The starting design is an antibody Fv directed at a bacterial BFD-like [2Fe-2S]-binding domain-containing protein, which it contacts mainly through its heavy-chain loops. All structures and binding outcomes here are computed, and none is measured.

Target sequence: MIDLDTEICVCNSLTLKDIAECIKENNFTTLEELLENDICPMGDKCESCRDEGYHNDGLNLPMVLAMVKRKQI

Starting design: VH: QVQLVQSGAEVKKPGASVKVSCKASGYNTSYLLINWVRQATGQGLEWMGWIQLRNGRIGYAQKFQGRVTMTRNTSISTAYMELSSLRSEDTAVYYCARLPTWGSKRSRAYWGQGTTVTVSS VL: QSVLTQPPSVSAAPGQKVTISCSGSSSILEENPVSWYQQLPGTAPKLLIYDDNKRASGIPDRFSGSKSGTSATLGITGLQTGDEADYYCGTLDPSGIPRWVFGGGTKLTVL

Structure prediction before any mutation:
Amino acid sequence: MIDLDTEICVCNSLTLKDIAECIKENNFTTLEELLENDICPMGDKCESCRDEGYHNDGLNLPMVLAMVKRKQI
Amino acid sequence: QVQLVQSGAEVKKPGASVKVSCKASGYNTSYLLINWVRQATGQGLEWMGWIQLRNGRIGYAQKFQGRVTMTRNTSISTAYMELSSLRSEDTAVYYCARLPTWGSKRSRAYWGQGTTVTVSS
Amino acid sequence: QSVLTQPPSVSAAPGQKVTISCSGSSSILEENPVSWYQQLPGTAPKLLIYDDNKRASGIPDRFSGSKSGTSATLGITGLQTGDEADYYCGTLDPSGIPRWVFGGGTKLTVL
């Protein structure tokens, strides 16, 4: 069971739900789009947030994008 | 670009509360993390806390725990900072600000114009 | 005392160079990106430098930033009287809740 309140971006205090909504509202489809946007800003140096899932042992931005694409969230 | 516009100056007596507003206008305001920073005359910058406009999550500096409340109204992209049990030492200019975060490729920092709060008998 | 330490003041003549230091612990300063802010008299602070050494939009290249170990440095060359201001370093400490830490500030006087 995926907790939508899981914090994904610690620096900006954004949850899984917040990021999924940002992806849907702006039709982001690639990791590059998500990392480069000015709407829900993400850091691109934070390897844990981007690649490894900071705070949550592996829930990362590519997974959130995939979950949105598959309509799992 | 984003602009942060704050409410006007306040004069308060000790023991009162003050609520300062910070309206974000422009593009891309719905996910802003708004910091509150104050500065007494001739003094440095003192971080008070933040609020995430999208979800209302807050983080307060320990010094202000119990006296500060930060809220927002998402429909008007406005953050609020309320400080209670005011003392003369709370006399300061209060800023809202969006500050740079870790590893950002986008250097986005915006400061409000400041709100002077004077606490005097 | 401030967690980030800056000299209280520095001064130099127009056209000269000045540096302003910001020192702290490894866990606060070395491990976290440093930003620098200029506060002209009577105004809100303005971002000069972020991510240790990157200039904010519209900031001339005579402003520079660097960091080595537990010390960060703001450099200003070609000093102008309009550079007379207070300068702050700051960093975001992500441990626990994310929190901002600012240096005590440095007053630059251009003589």

Numbering is sequential along each chain. In CDR-H1, heavy-chain Y31 lies against target D18, C22, I39 and C40. CDR-H2 follows the target loop from N12 to T15, hydrogen bonding to its backbone, while heavy-chain R54 pairs with target E21 and E25. In CDR-H3, heavy-chain K105, R106 and R108 meet an acidic patch formed by target E36 and D38. The light chain touches target V10 and C11. Each mutant is made from, and compared with, the current lead, which is initially this design.

The first replacement, heavy-chain Y31I, changes the tyrosine that rests on target D18, C22, I39 and C40 and hydrogen bonds to the backbone of D18 and C22. It is predicted to weaken binding greatly, and the starting design is kept. The mutant cannot be placed reliably on the target, so its contacts are unknown. A short, branched side chain may be unable to cover the surface that the ring occupies.

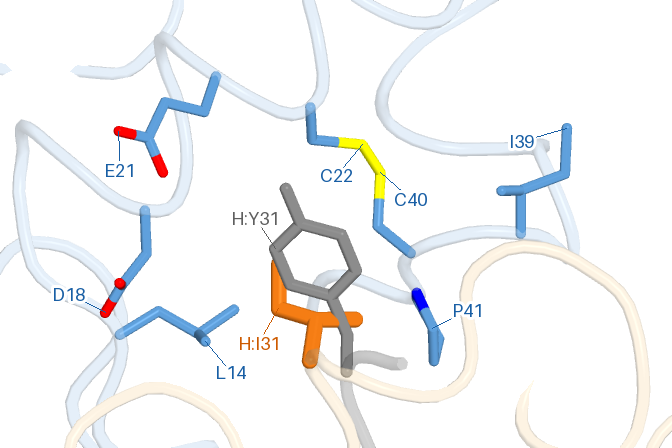
Heavy-chain Y31I, with the old side chain in gray, the new one in orange, and target residues including D18, C22, I39 and C40 in blue. Only one of the repeated predictions is pictured each time, with dashes for its possible hydrogen bonds; only those that persist from model to model count as bonds in the text.

Light-chain L92N replaces a CDR-L3 leucine that touches target C11. The modelled interaction gets stronger, and this mutant becomes the current lead. The asparagine makes no persistent target contact. Elsewhere, heavy-chain Y31 gains packing against target L14, and light-chain K54 approaches the similarly charged target K45. These contacts do not clearly explain the gain, which may arise indirectly from how the loops settle.

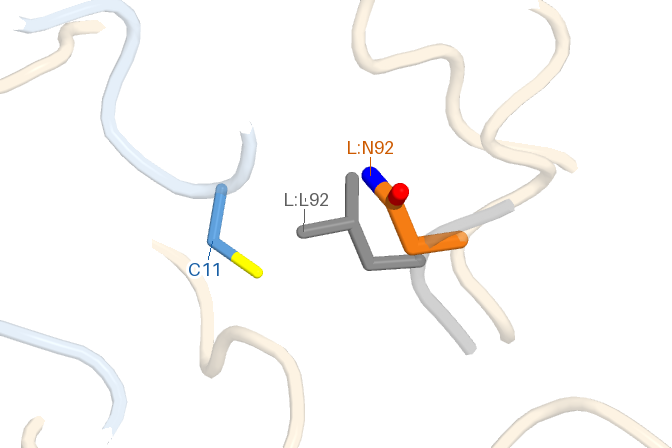
Light-chain L92N beside target C11.

Heavy-chain Y31F removes the hydroxyl from the tyrosine, which now touches target L14 in addition to its earlier partners. Predicted binding is essentially unchanged, and the current lead keeps tyrosine. Phenylalanine sits against target D18, E21, C22, I39 and C40 without the backbone hydrogen bonds. Set beside the isoleucine result, this suggests that the aromatic ring matters more than the hydroxyl.

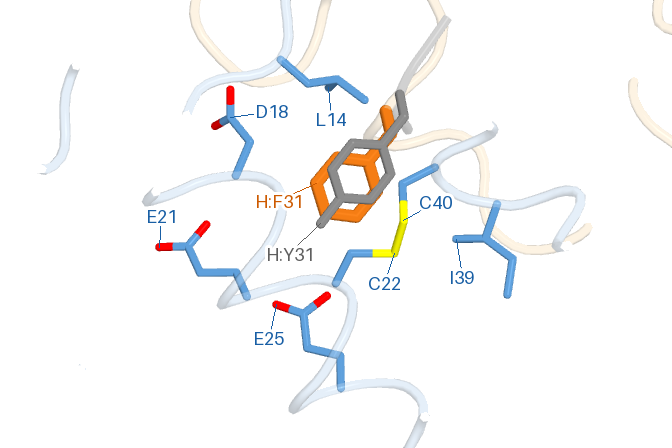
Heavy-chain Y31F among target D18, E21, C22, I39 and C40.

In heavy-chain L33P, proline takes the place of a CDR-H1 leucine that rests against target N12. The replacement is computed to be unfavorable and is dropped. Proline only grazes target N12, although heavy-chain W50 picks up contact with target C11 and N12. The likely cost is the loss of leucine's packing, perhaps compounded by the constraint that proline imposes on the backbone.

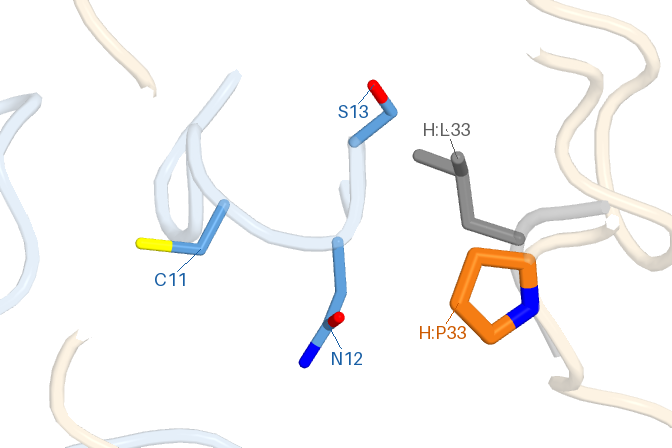
Heavy-chain L33P near target C11, N12 and S13.

Heavy-chain Y31T puts a small polar residue where the ring spans target L14, D18, C22, I39 and C40. It is predicted to destabilize the complex severely, so tyrosine stays. As with isoleucine, no dependable binding geometry emerges. Threonine's hydroxyl apparently cannot compensate for the missing ring, consistent with a site that needs a broad, flat side chain.

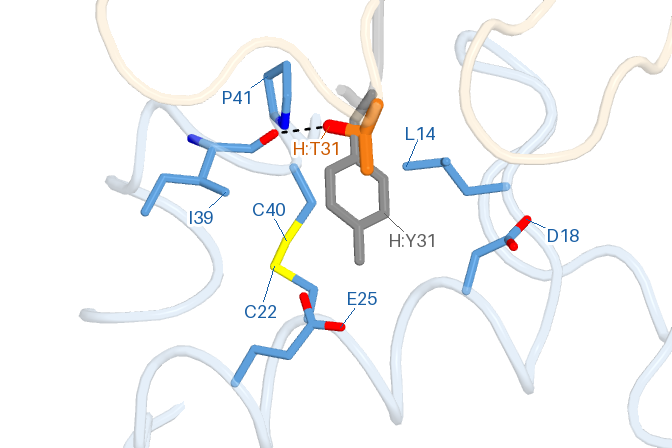
Heavy-chain Y31T with target L14, D18, C22, I39 and C40.

Heavy-chain K105Y alters a CDR-H3 lysine that, in the current lead, lies against target D44 and forms a salt bridge with it. The change is computed to be neutral and is not carried forward. Tyrosine contacts target E36 and D44, while heavy-chain W102 gains contact with target K45. The added packing may offset the lost charge pair, since exposed salt bridges often contribute only modestly.

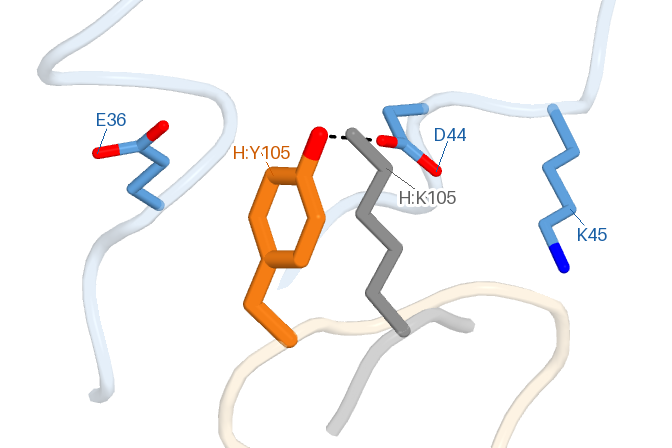
Heavy-chain K105Y beside target E36, D44 and K45.

Heavy-chain R57T shortens a CDR-H2 arginine that hydrogen bonds to the backbone of target D5, pairs with E7 and leans on T15. The modelled interaction gets weaker, and arginine is retained. Threonine forms a hydrogen bond to target S13 but keeps none of the arginine's contacts. It probably lacks the reach and charge needed to engage the target's acidic N-terminal segment.

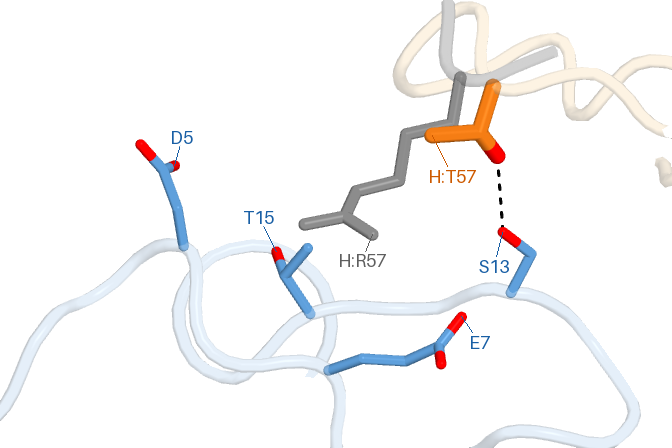
Heavy-chain R57T with target D5, E7, S13 and T15.

Heavy-chain R57Y exchanges the same arginine, with its links to target D5, E7 and T15, for an aromatic residue. This is computed to be strongly unfavorable, and the current lead stands. Tyrosine preserves the packing against target T15 but loses the hydrogen bond and the salt bridge. Bulk alone therefore seems a poor substitute for the guanidinium group.

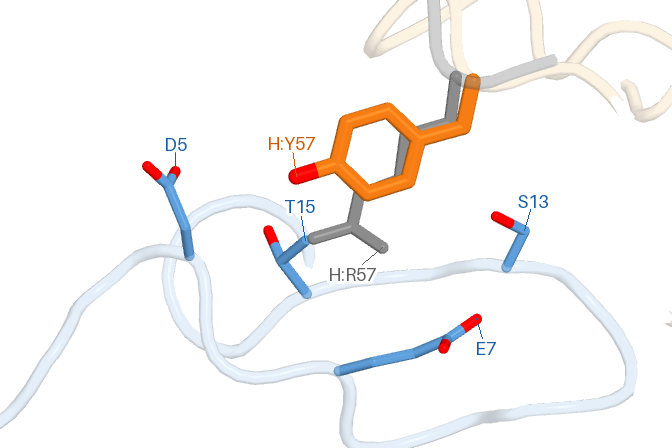
Heavy-chain R57Y with target D5, E7, S13 and T15.

Heavy-chain L33Y enlarges the leucine that contacts target N12. Binding is predicted to weaken sharply, and the mutant is set aside. Its position on the target is too uncertain for contacts to be assigned. Tyrosine may crowd the target loop around N12, which, together with the proline result, would point to a space suited to a medium-sized aliphatic side chain.

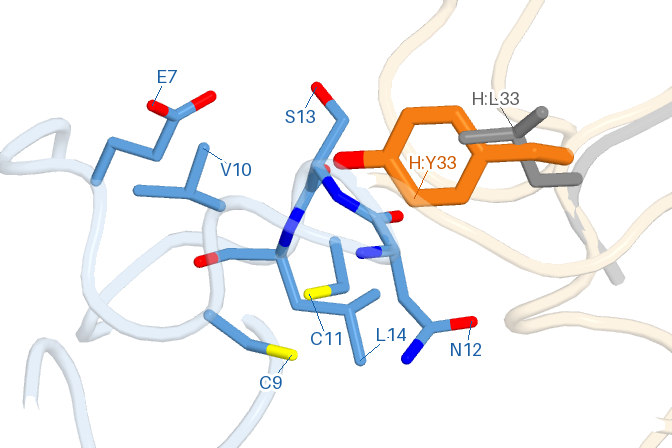
Heavy-chain L33Y overlaid on the current lead's pose, with target residues including C11, N12 and S13.

Heavy-chain N28L replaces a CDR-H1 asparagine that touches target D38 and I39 and hydrogen bonds to the D38 backbone. It is predicted to destabilize the complex and is not kept. Leucine touches the same residues without the hydrogen bond, and heavy-chain T101 loses contact with target C11. A polar amide probably suits this acidic edge better than a hydrocarbon of similar size.

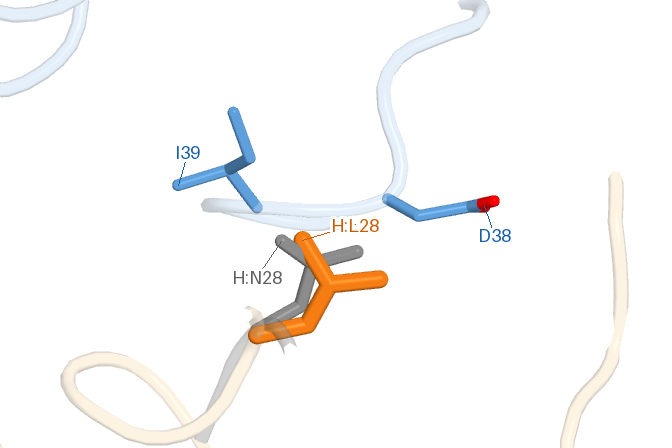
Heavy-chain N28L next to target D38 and I39.

Light-chain E31K reverses the charge of a CDR-L1 residue that has no lasting contact with the target. The replacement is predicted to strengthen binding, and the current lead becomes light-chain L92N+E31K. The lysine has no consistent target partner either. However, light-chain P94 now touches target V10, light-chain R99 hydrogen bonds to the backbone of that valine, and heavy-chain R106 gains packing against target D38. Because the target is acidic overall, a plausible explanation is better long-range electrostatic attraction.

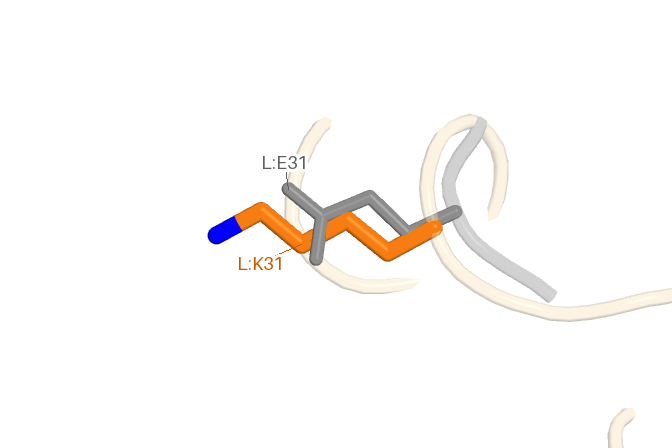
Light-chain E31K, with no target residue close enough to be drawn.

Heavy-chain N55R changes a CDR-H2 asparagine that sits against target D18 and hydrogen bonds to it and to the backbone of target S13. The result is computed to be unfavorable, and asparagine stays. Arginine forms salt bridges with target D18 and E21 but also comes near the positive target K17. The binder shifts, and heavy-chain N28 and Y31 lose their hydrogen bonds to the target backbone at D38 and D18, respectively. Repulsion and displacement seem to outweigh the new charge pairs.

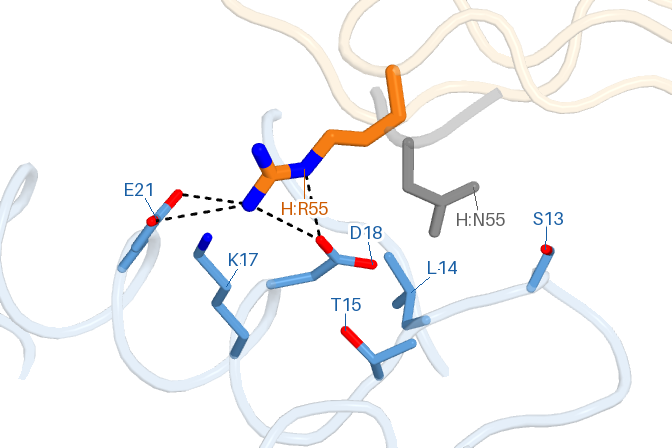
Heavy-chain N55R among target S13, K17, D18 and E21.

Heavy-chain Q52N removes a methylene from a CDR-H2 glutamine that hydrogen bonds to the backbone of target N12 and lies along S13 and L14. The modelled interaction gets much weaker, and the current lead is unchanged. Asparagine bonds to the backbone of target N12 and S13 but gives up the packing, and heavy-chain R106 loses its salt bridge with target D38. The shorter amide may satisfy the target backbone only at the expense of the surrounding fit.

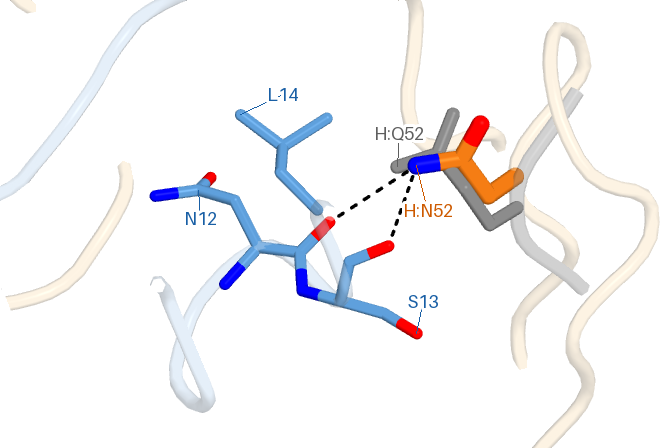
Heavy-chain Q52N alongside target N12, S13 and L14.

Heavy-chain S104E places an acidic residue in CDR-H3, where serine only brushes target M42, G43 and D44. It is predicted to stabilize the complex and joins light-chain L92N+E31K in the current lead. Glutamate itself makes just glancing contact with target M42 and G43, but CDR-H1 changes its contacts. Heavy-chain Y27 and L32 now meet target I39 and P41, respectively, and heavy-chain Y31 hydrogen bonds to target E25 while leaving L14. Heavy-chain N28 also releases target D38. The benefit may come from this reseating, as the glutamate's own contacts do not account for it.

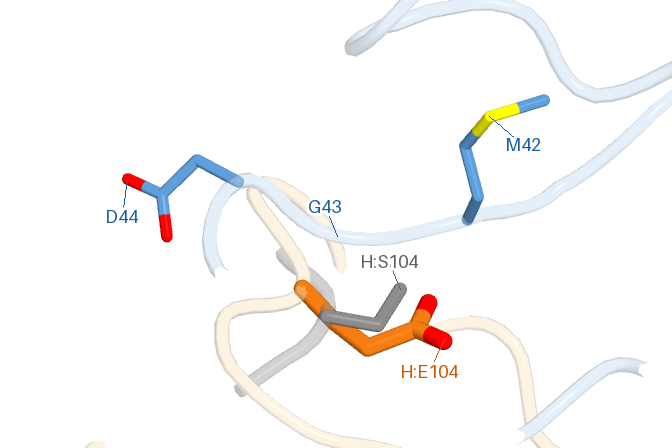
Heavy-chain S104E near target M42, G43 and D44.

Heavy-chain R57Y is made again in this new background, where the arginine still bonds to the backbone of target D5 and pairs with E7. It is once more computed to be highly unfavorable and is discarded. Tyrosine touches only target T15, and the recently gained contacts of heavy-chain Y27, Y31 and L32 with target I39, E25 and P41 disappear. The agreement between backgrounds supports an anchoring role for the arginine's polar contacts.

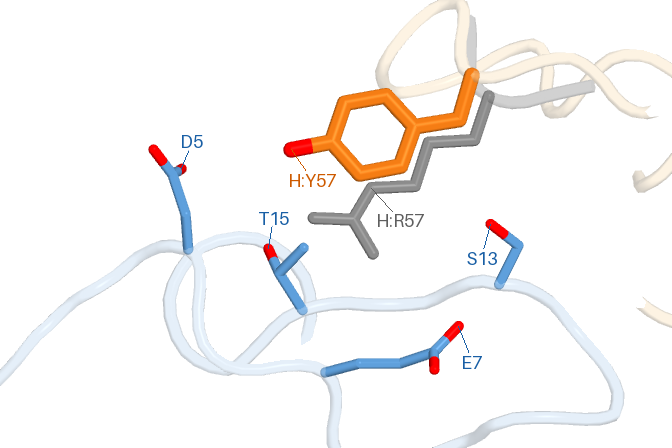
Heavy-chain R57Y near target D5, E7, S13 and T15.

Heavy-chain Q52L substitutes a hydrophobic side chain for the glutamine that bonds to the target N12 backbone and contacts S13 and L14. It is predicted to weaken binding substantially, so glutamine remains. Leucine retains only the contact with target L14, while heavy-chain N55 and R57 lose their hydrogen bonds to the target backbone at S13 and D5. The glutamine may thus help hold the rest of CDR-H2 in register.

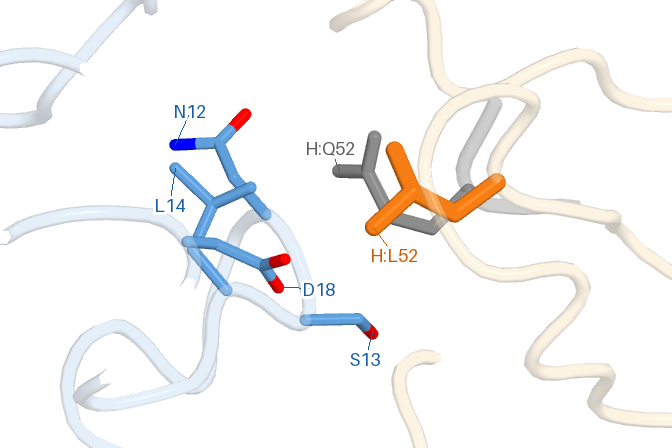
Heavy-chain Q52L with target N12, S13, L14 and D18.

Heavy-chain Q52M sets a flexible side chain of similar length in the glutamine's place along target N12, S13 and L14. The modelled interaction gets far weaker, and the replacement is not adopted. Methionine reproduces the packing against target S13 and L14 but lacks the hydrogen bond to N12. New salt bridges from heavy-chain K105 to target E36 and from light-chain D51 to target K45 evidently do not compensate. Together, the asparagine, leucine and methionine mutants suggest that this position needs both glutamine's length and its amide.

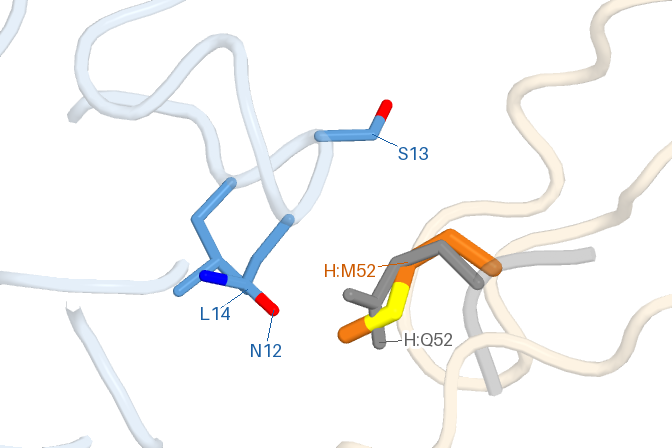
Heavy-chain Q52M alongside target N12, S13 and L14.

The best design of the series combines light-chain L92N+E31K with heavy-chain S104E. Its predicted binding is much stronger than that of the starting design, and its interface is modelled with confidence.

Final design: VH: QVQLVQSGAEVKKPGASVKVSCKASGYNTSYLLINWVRQATGQGLEWMGWIQLRNGRIGYAQKFQGRVTMTRNTSISTAYMELSSLRSEDTAVYYCARLPTWGEKRSRAYWGQGTTVTVSS VL: QSVLTQPPSVSAAPGQKVTISCSGSSSILEKNPVSWYQQLPGTAPKLLIYDDNKRASGIPDRFSGSKSGTSATLGITGLQTGDEADYYCGTNDPSGIPRWVFGGGTKLTVL

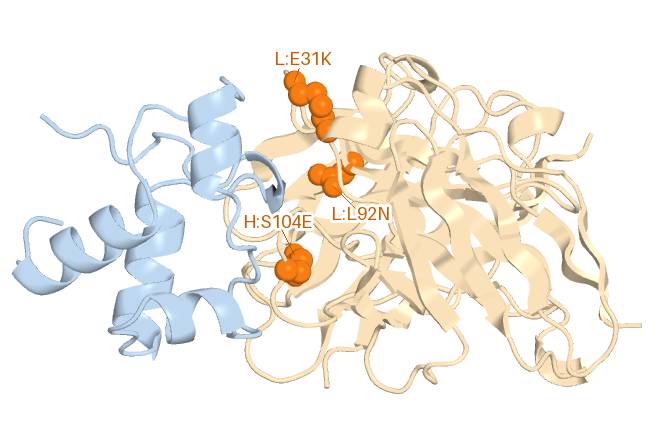
The whole final complex, with the target in pale blue, the binder in pale orange, and light-chain L92N+E31K and heavy-chain S104E as orange spheres.

Against this target, the predictions favor an interface carried by the heavy chain. Heavy-chain position 31 needs an aromatic ring over target D18, C22, I39 and C40, with tyrosine and phenylalanine serving about equally. Along target N12 to L14, the preferred heavy-chain residues are leucine at 33, glutamine at 52 and asparagine at 55, which combine close packing with hydrogen bonds to the target backbone. Heavy-chain position 57 favors arginine, which reaches target D5 and E7, and position 28 favors asparagine over leucine. Heavy-chain R54, K105 and R106 pair with further target carboxylates, although only K105 is varied, and it tolerates tyrosine.

The computed gains lie at the margins, where asparagine at light-chain 92, lysine at light-chain 31 and glutamate at heavy-chain 104 are favored despite making little or no direct contact. Within the heavy chain, the predictions argue against small branched residues at 31, proline or tyrosine at 33, a shorter or nonpolar side chain at 52, and loss of the arginine at 57. They also caution against adding positive charge indiscriminately: even on this acidic target, arginine at heavy-chain 55 is disfavored relative to a compact amide that fits the local backbone.